The target is a DUF1108 family protein, or possibly one domain of it: MYYKFGEIKNKIISFNGFEFKVSAMKKYDGISIQVKDMNNVPLKSFQVTDLSELYIAMDAMHDVVNEWIKENTDDYDRLINLVMRW

The starting design is a 94-residue minibinder: SKKLDREINRLADRMIDEGLAEAKAKGMSADEIEDHMKGVLYRIAQRVKVIAIQNGLRSKADHKRILKLLLGAKARIMAKANKLRAEVEKLEAQ

Predicted complex (target, then binder):
């Protein structure tokens, strides 16, 4: 897949019922990738040198997203446990 | 936002009413009603969790806000479930 310099591609990805925004922008020194939640709060930004490193970026995106989900669900699961004891 | 809280409460109340209607339609006993409506509360809590997370409610203040909404829903469930249980117990005594 070929990206023109300055080109931005956007995608929504889904994990376990949660959605995230991924944007990728071609820079002359690589591809810049940013992951946000659906409220545009940035979770992580990283850069790969070319498309052959895209697998690494995809794995890193999955790790960021899964950590975000774990952090957010763990807090709320504790709240739910409190509600259910009463 | 105040609008989101209202939407969450409307969802919770709809699920409560649907749960009560199901219990009536299935002719549940008083003990079955209690267990069934605890399950309804759990499903409400799970739905609200997803809504809150997807709306970026991550702060301690946001968690307290959601806890308050869930405790309110629990209070409404307990009141309505206890009323239905009393009605069923009265009918069973006839």
């Amino acid at each position: 897949m070929y990206y023109k310099f300055g080109e931005i591609k956007n995608k929504i990805i889904s994990f376990n019922g949660f959605e995230f925004k991924v944007s990728a922008m071609k820079k002359y020194d690589g591809i810049s990738i940013q992951v946000k939640d659906m409220n545009n709060v940035p979770l992580k930004s990283f850069q790969v040198t070319d498309l052959s490193e895209l697998y690494i970026a995809m794995d890193a995106m999955h790790d960021v997203v899964n950590e975000w989900i774990k952090e957010n669900t763990d807090d709320y699961d504790r709240l739910i446990n409190l509600v259910m004891r009463w | 936002s105040k609008k989101l809280d209202r939407e969450i409460n409307r969802l919770a109340d709809r699920m409560i009413d649907e749960g009560l209607a199901e219990a009536k339609a299935k002719g549940m006993s008083a003990d079955e009603i209690e267990d069934h409506m605890k399950g309804v509360l759990y499903r409400i809590a799970q739905r609200v969790k997803v809504i809150a997370i997807q709306n970026g409610l991550r702060s301690k203040a946001d968690h307290k806000r959601i806890l308050k909404l869930l405790l309110g829903a629990k209070a409404r469930i307990m009141a309505k479930a206890n009323k239905l249980r009393a009605e069923v117990e009265k009918l069973e005594a006839q």

The site is largely helical, running from the target's Trp68 through Tyr76, Ile80 and Val83 to Trp86 at the chain's end, with a strand bearing Phe18 alongside. The binder covers it with its second and third helices and the loop between them. All structures and binding changes here are computational predictions rather than observations. Changed residues are always the binder's, and the residues they touch are the target's.

The first variant is Tyr42→His/His63→Gln/Leu71→Tyr. Tyr42 rests on Ile80 and Met84, His63 on Asp75, Tyr76 and Leu79, and Leu71 on Trp86. The set is predicted to be neutral, so the start remains the working design. Gln63 adds a hydrogen bond to Asp75, His42 loses Ile80 and Tyr71 shifts to Val83, trades that may cancel.

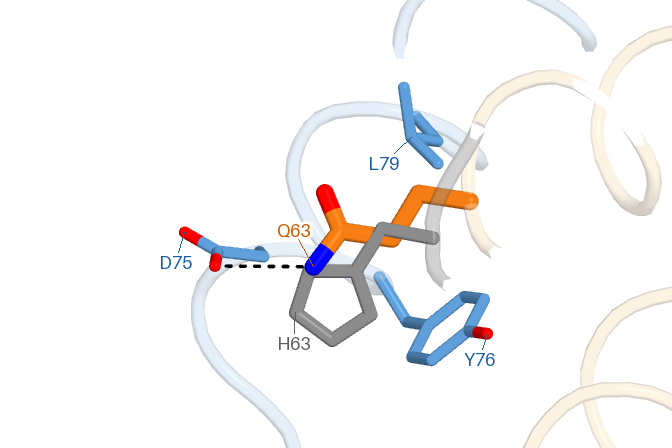
His63→Gln beside Asp75, Tyr76 and Leu79, with the old side chain gray, the new one orange and target residues blue. Only one of the repeated predictions is pictured each time, with dashes for its possible hydrogen bonds; the description keeps to bonds found in a majority of the models.

In Gln46→Phe/Ala52→Asp/Leu71→His, Gln46 only grazes Asp77 and Ile80, Ala52 lies against Tyr76, and Leu71 meets Trp86. This variant ranks lower and has no reliable binding pose. A carboxylate pressed against Tyr76 is one plausible cause.

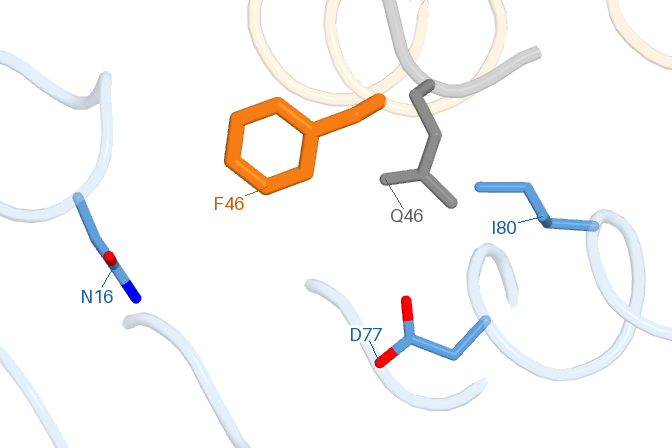
Gln46→Phe with the target's Asn16, Asp77 and Ile80.

Next comes Ile53→Val/Leu67→Glu. Ile53 sits among Phe18, Trp68, Asn72, Thr73 and Tyr76, while Leu67 touches Leu79. The pair brings a predicted gain and becomes the working design. Val53 keeps those neighbors except Thr73, which the binder's Lys49 picks up, and Glu67 still meets Leu79. Valine may fit the aromatic cluster more comfortably, though either change could be responsible.

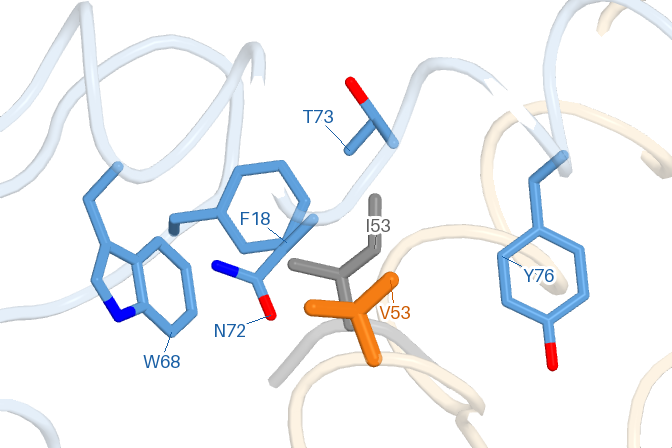
Ile53→Val among the target's Phe18, Trp68, Asn72, Thr73 and Tyr76.

Val53→Ala/Leu57→Ile alters that same valine and a loop residue whose backbone hydrogen-bonds to Tyr76. The predicted loss is large, with no dependable pose. Alanine probably leaves the cluster underfilled, and a branched isoleucine may strain the loop.

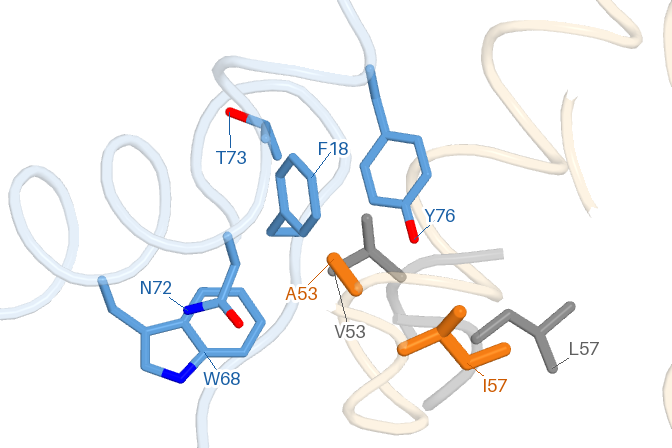
Val53→Ala/Leu57→Ile with the target's Phe18, Trp68, Asn72, Thr73 and Tyr76.

Leu41→Val/Val53→Tyr shortens a leucine lying on Met84 and Trp86 and enlarges the valine in the cluster. It ranks far lower, and the model cannot place it convincingly. Tyrosine may be too big for the space, while Val41 may fall short of its partners.

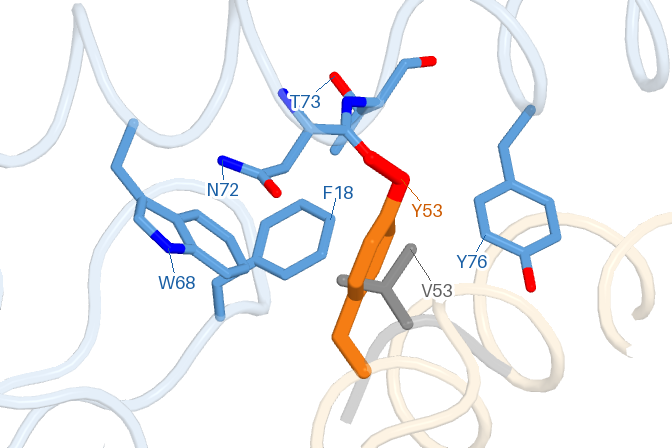
Val53→Tyr with the target's Phe18, Trp68, Asn72, Thr73 and Tyr76.

With Glu34→Gln/Lys49→Pro/Val50→Phe, Glu34 is barely in reach of Trp86 and Val50 covers Gly17 and Phe18. Lys49 lies along Thr73, Tyr76 and Ile80 and forms a salt bridge with Asp77. The result is computed to be strongly unfavorable, without a settled pose. Proline is the natural suspect, since it removes the charge and tends to break helices.

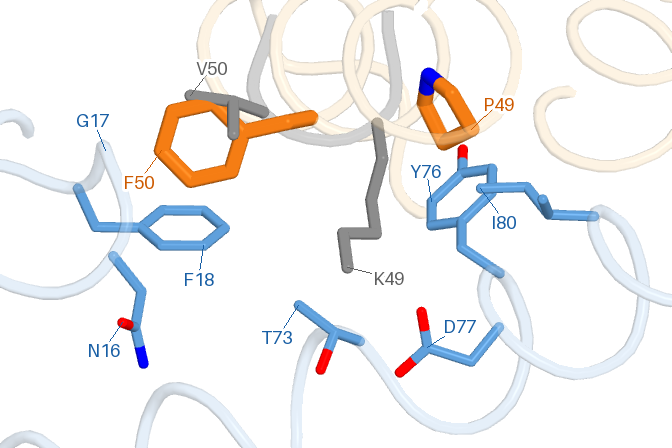
Lys49→Pro/Val50→Phe overlaid on the earlier pose, near the target's Gly17, Phe18, Tyr76 and Asp77.

Val50→Ile/Ala52→Val/Gln54→Asn involves Val50 on Gly17 and Phe18, Ala52 on Tyr76, and Gln54 on Phe18. It outperforms the working design in silico and replaces it. Ile50 and Val52 offer more hydrocarbon to the same partners, and Asn54 hydrogen-bonds to the backbone of Gly17 and Glu19. The shorter amide seems well spaced for this strand edge.

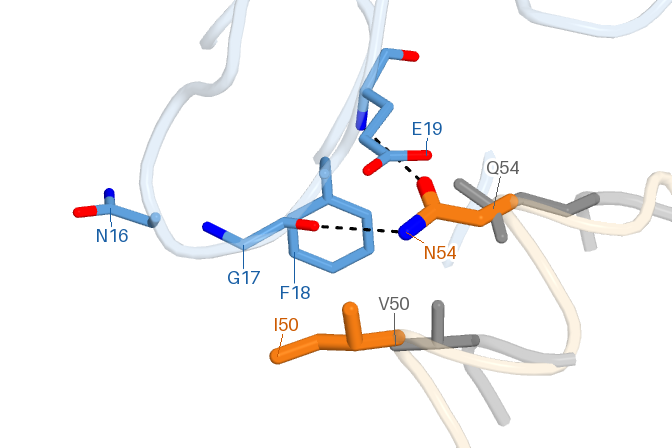
Val50→Ile/Gln54→Asn with the target's Asn16, Gly17, Phe18 and Glu19.

Val52→Phe/Asn54→Thr revisits the valine on Tyr76 and the asparagine bonded to the strand. The variant ranks lower. Phe52 still meets Tyr76, but Thr54 gives up the strand for a backbone hydrogen bond to Asn39, which likely costs more than it returns.

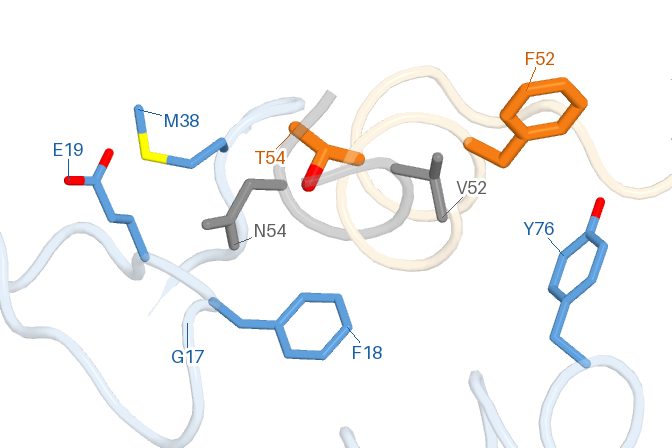
Val52→Phe/Asn54→Thr with the target's Gly17, Phe18, Glu19, Met38 and Tyr76.

Glu34→Ile/Leu57→Phe changes a residue that skims Trp86 and the loop residue bonded to Tyr76. No real difference is predicted, and the working design stays. Ile34 makes no lasting contact, and Phe57 keeps the hydrogen bond, presumably because it comes from the backbone.

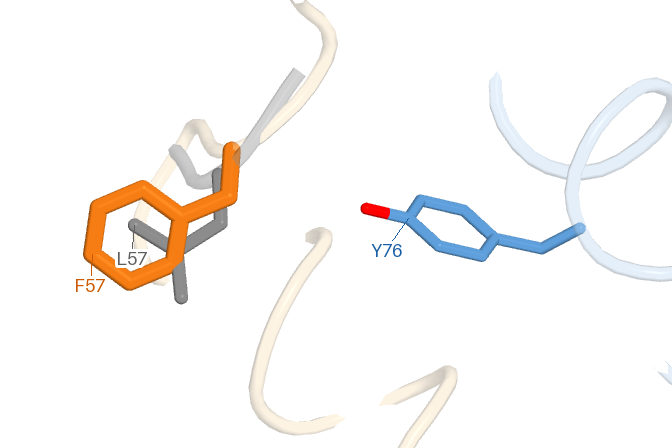
Leu57→Phe beside the target's Tyr76.

In Glu67→Ser/Lys74→Trp, Glu67 leans on Leu79, while Lys74 touches Val83 and Trp86 and hydrogen-bonds to the backbone of Val83 and Arg85. A large predicted loss follows. Trp74 keeps the packing without the hydrogen bonds, and Ser67 hardly reaches Leu79. A ring is probably a poor substitute for an amine facing backbone carbonyls at a helix end.

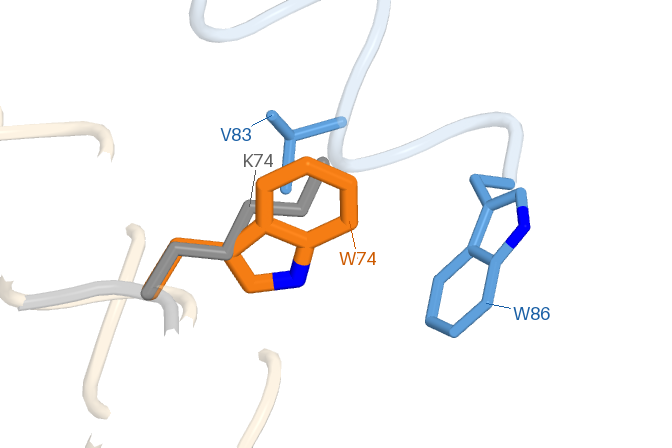
Lys74→Trp near the target's Val83 and Trp86, with the old binder overlaid on the new pose.

Lys74→Glu/Met78→Arg reverses that lysine's charge and replaces a methionine resting on Trp86. This is predicted to be strongly deleterious. Arg78 stays on Trp86, but Glu74 retains only Val83. A carboxylate cannot donate hydrogen bonds to carbonyls and may be repelled by them.

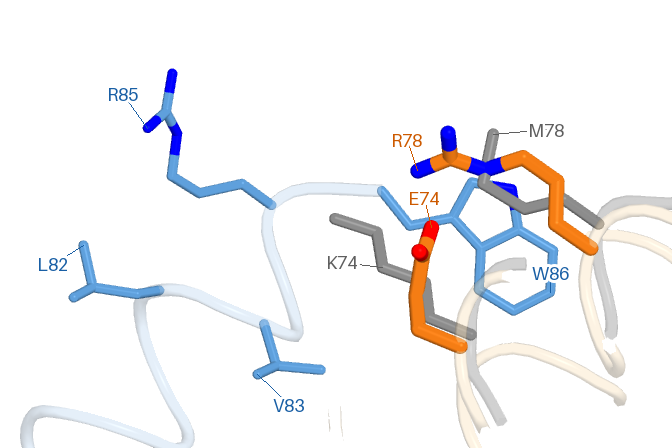
Lys74→Glu/Met78→Arg with the target's Leu82, Val83, Arg85 and Trp86.

Ile50→Arg/Arg58→Phe/Asp62→Ser takes in the isoleucine on Gly17 and Phe18, an arginine brushing Trp68 and Asn72, and an aspartate just reaching Tyr76. It underperforms badly in silico. Arg50 keeps its partners, Phe58 settles onto Trp68 and Asn72, and Ser62 stays marginal, so the contacts do not explain the drop.

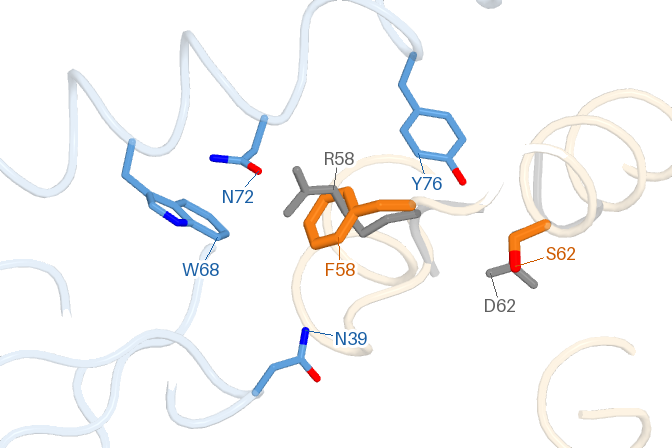
Arg58→Phe/Asp62→Ser with the target's Asn39, Trp68, Asn72 and Tyr76.

For Leu41→Glu/Gln46→Ile/Leu71→Phe, the old contacts are Leu41 on Met84 and Trp86, Gln46 faintly on Asp77 and Ile80, and Leu71 on Val83. The variant ranks much lower and yields no trustworthy pose. Putting a charge on the greasy Met84 and Trp86 patch is a likely contributor.

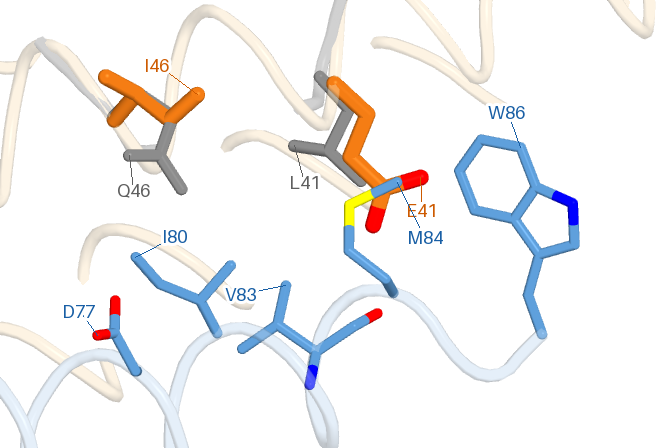
Leu41→Glu/Gln46→Ile overlaid on the earlier pose, with the target's Asp77, Ile80, Val83, Met84 and Trp86.

Ile50→Val/Asn54→Gln restores the starting residues at the contacts with Gly17, Phe18 and Glu19, leaving the binder's Val52 in place. The reversal is computed to be unfavorable. Val50 keeps its partners, but Gln54 loses the strand hydrogen bonds. At least one of Ile50 and Asn54 therefore matters, and the contacts point toward the asparagine.

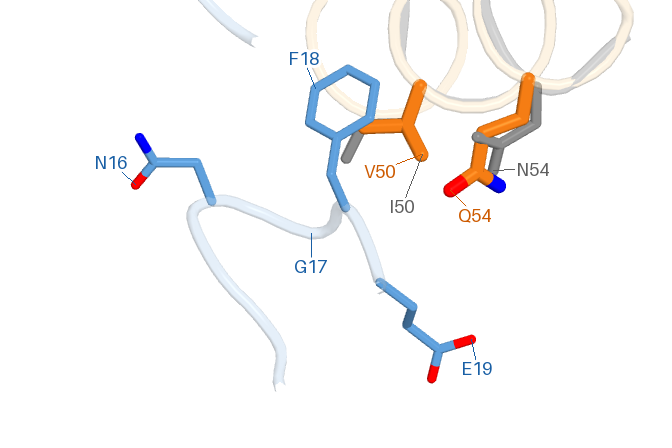
Ile50→Val/Asn54→Gln near the target's Asn16, Gly17, Phe18 and Glu19, with the old binder overlaid on the new pose.

Asn55→Arg/Arg58→Lys swaps two residues at the fringe, Asn55 near Asn39 and Arg58 near Trp68 and Asn72. The pair is predicted to be beneficial and is carried forward. Lys58 hydrogen-bonds to Asn72, and the binder's Val53 regains contact with that residue. Arg55 stays peripheral, so lysine is the likelier source of the gain, though it is not tested alone.

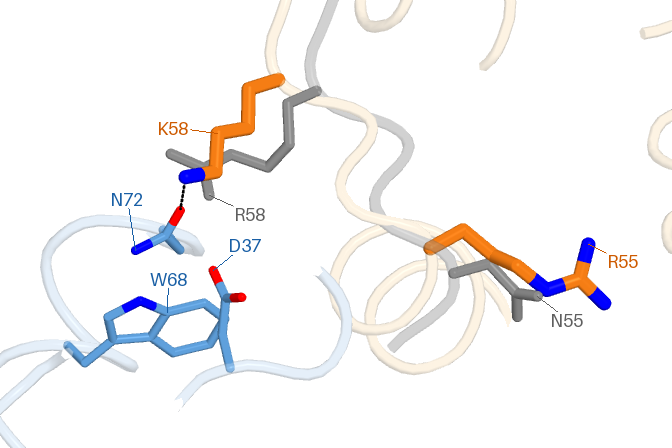
Asn55→Arg/Arg58→Lys with the target's Asp37, Trp68 and Asn72.

Arg55→Lys/Leu70→Asp changes that peripheral arginine and a leucine lying on Val83. It ranks far lower, with no clear pose. The first swap is conservative, so suspicion falls on aspartate, which would have to shed water to meet a nonpolar surface.

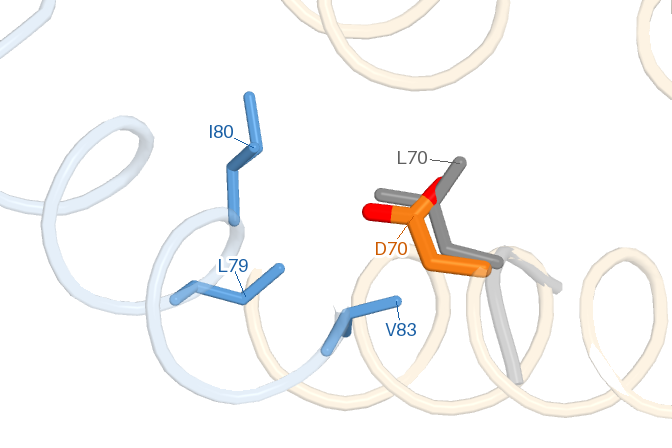
Leu70→Asp overlaid on the earlier pose, with the target's Leu79, Ile80 and Val83.

In Leu57→Ile/Ile77→His, Leu57 supplies the backbone bond to Tyr76 and Ile77 touches Trp86. Here there is a predicted loss. Ile57 preserves the bond, while His77 scarcely reaches Trp86, so weaker nonpolar cover may be the cost. Because Ile57 allows a pose here, Ala53 looks the likelier cause of the earlier loss of pose.

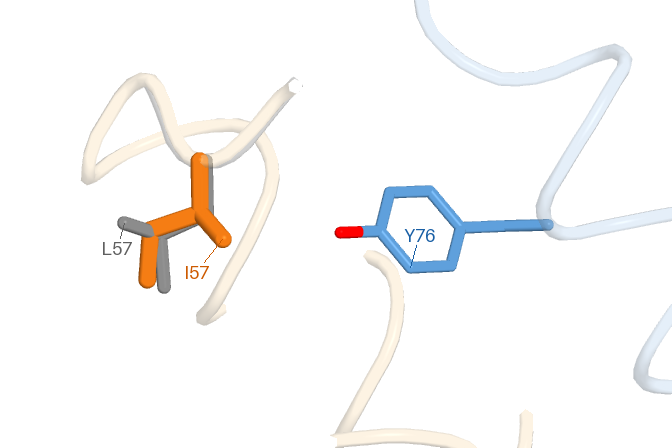
Leu57→Ile beside the target's Tyr76.

Lys38→Tyr/Leu70→Glu/Leu71→Phe replaces a lysine on Trp86 and both leucines on Val83. The set is computed to be highly unfavorable, and its placement is uncertain. An acid at 70 again accompanies a steep drop, but so does Phe71, so the blame cannot be divided.

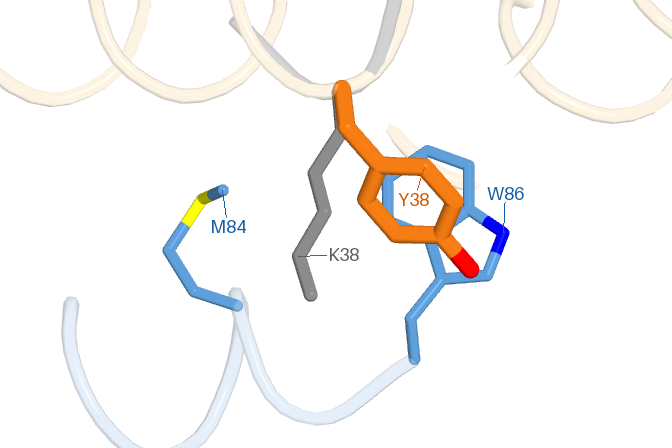
Lys38→Tyr overlaid on the earlier pose, with the target's Met84 and Trp86.

Ala45→Asp/Val53→Thr/Lys74→Ser alters the alanine against Ile80, the valine in the aromatic cluster, and the lysine bonded to Val83 and Arg85. It underperforms by a wide margin in silico and finds no convincing pose. Asp45 and Thr53 bring polar groups to nonpolar contacts, and serine is probably too short to stand in for lysine.

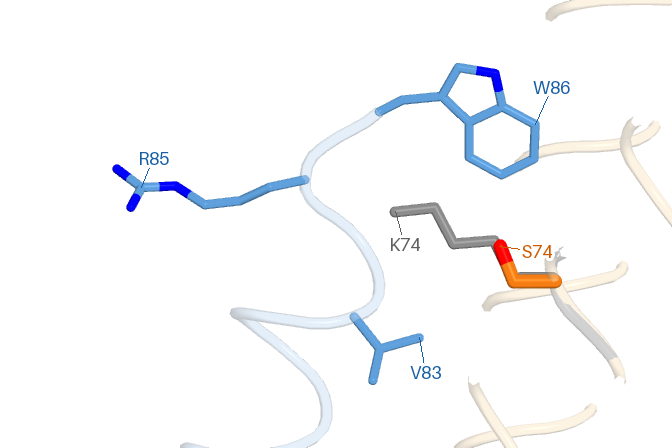
Lys74→Ser overlaid on the earlier pose, with the target's Val83, Arg85 and Trp86.

The best design carries Val50→Ile/Ala52→Val/Ile53→Val/Gln54→Asn/Asn55→Arg/Arg58→Lys/Leu67→Glu. It ranks far higher than the start, with a confidently predicted interface: SKKLDREINRLADRMIDEGLAEAKAKGMSADEIEDHMKGVLYRIAQRVKIIVVNRGLKSKADHKRIEKLLLGAKARIMAKANKLRAEVEKLEAQ

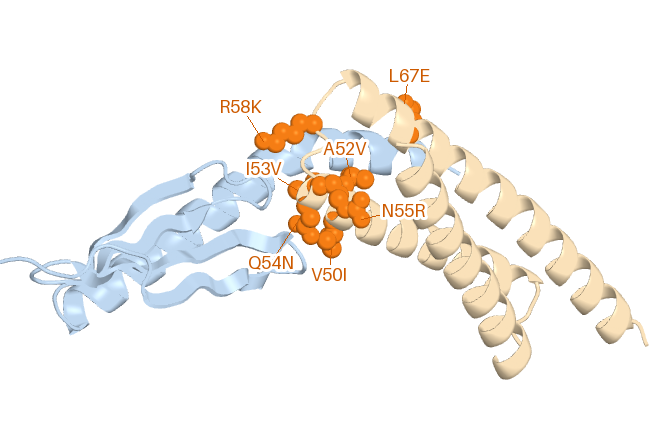
The final complex, with the target pale blue, the binder pale orange and side chains that differ from the start as orange spheres.

Against this target, the predictions favor modest aliphatic side chains around the aromatic cluster: valine at binder position 53 among Phe18, Trp68 and Tyr76, isoleucine at 50 on Phe18, and valine at 52 on Tyr76. They also favor keeping the binder's Leu41, Ala45, Leu70, Leu71 and Ile77 over the nonpolar stretch from Ile80 to Trp86.

Around that packing, the favored polar groups each have a specific partner: the binder's Asn54 with the backbone of Gly17 and Glu19, Lys49 with Asp77, Lys58 with Asn72, and Lys74 with the backbone of Val83 and Arg85. The backbone at binder position 57 adds a bond to Tyr76.

The predictions argue against acids at 41, 45, 52 or 70, a much smaller, much larger or polar residue at 53, proline at 49, and replacing Lys74. Since every variant combines changes, these preferences are inferences, firmest where several variants agree.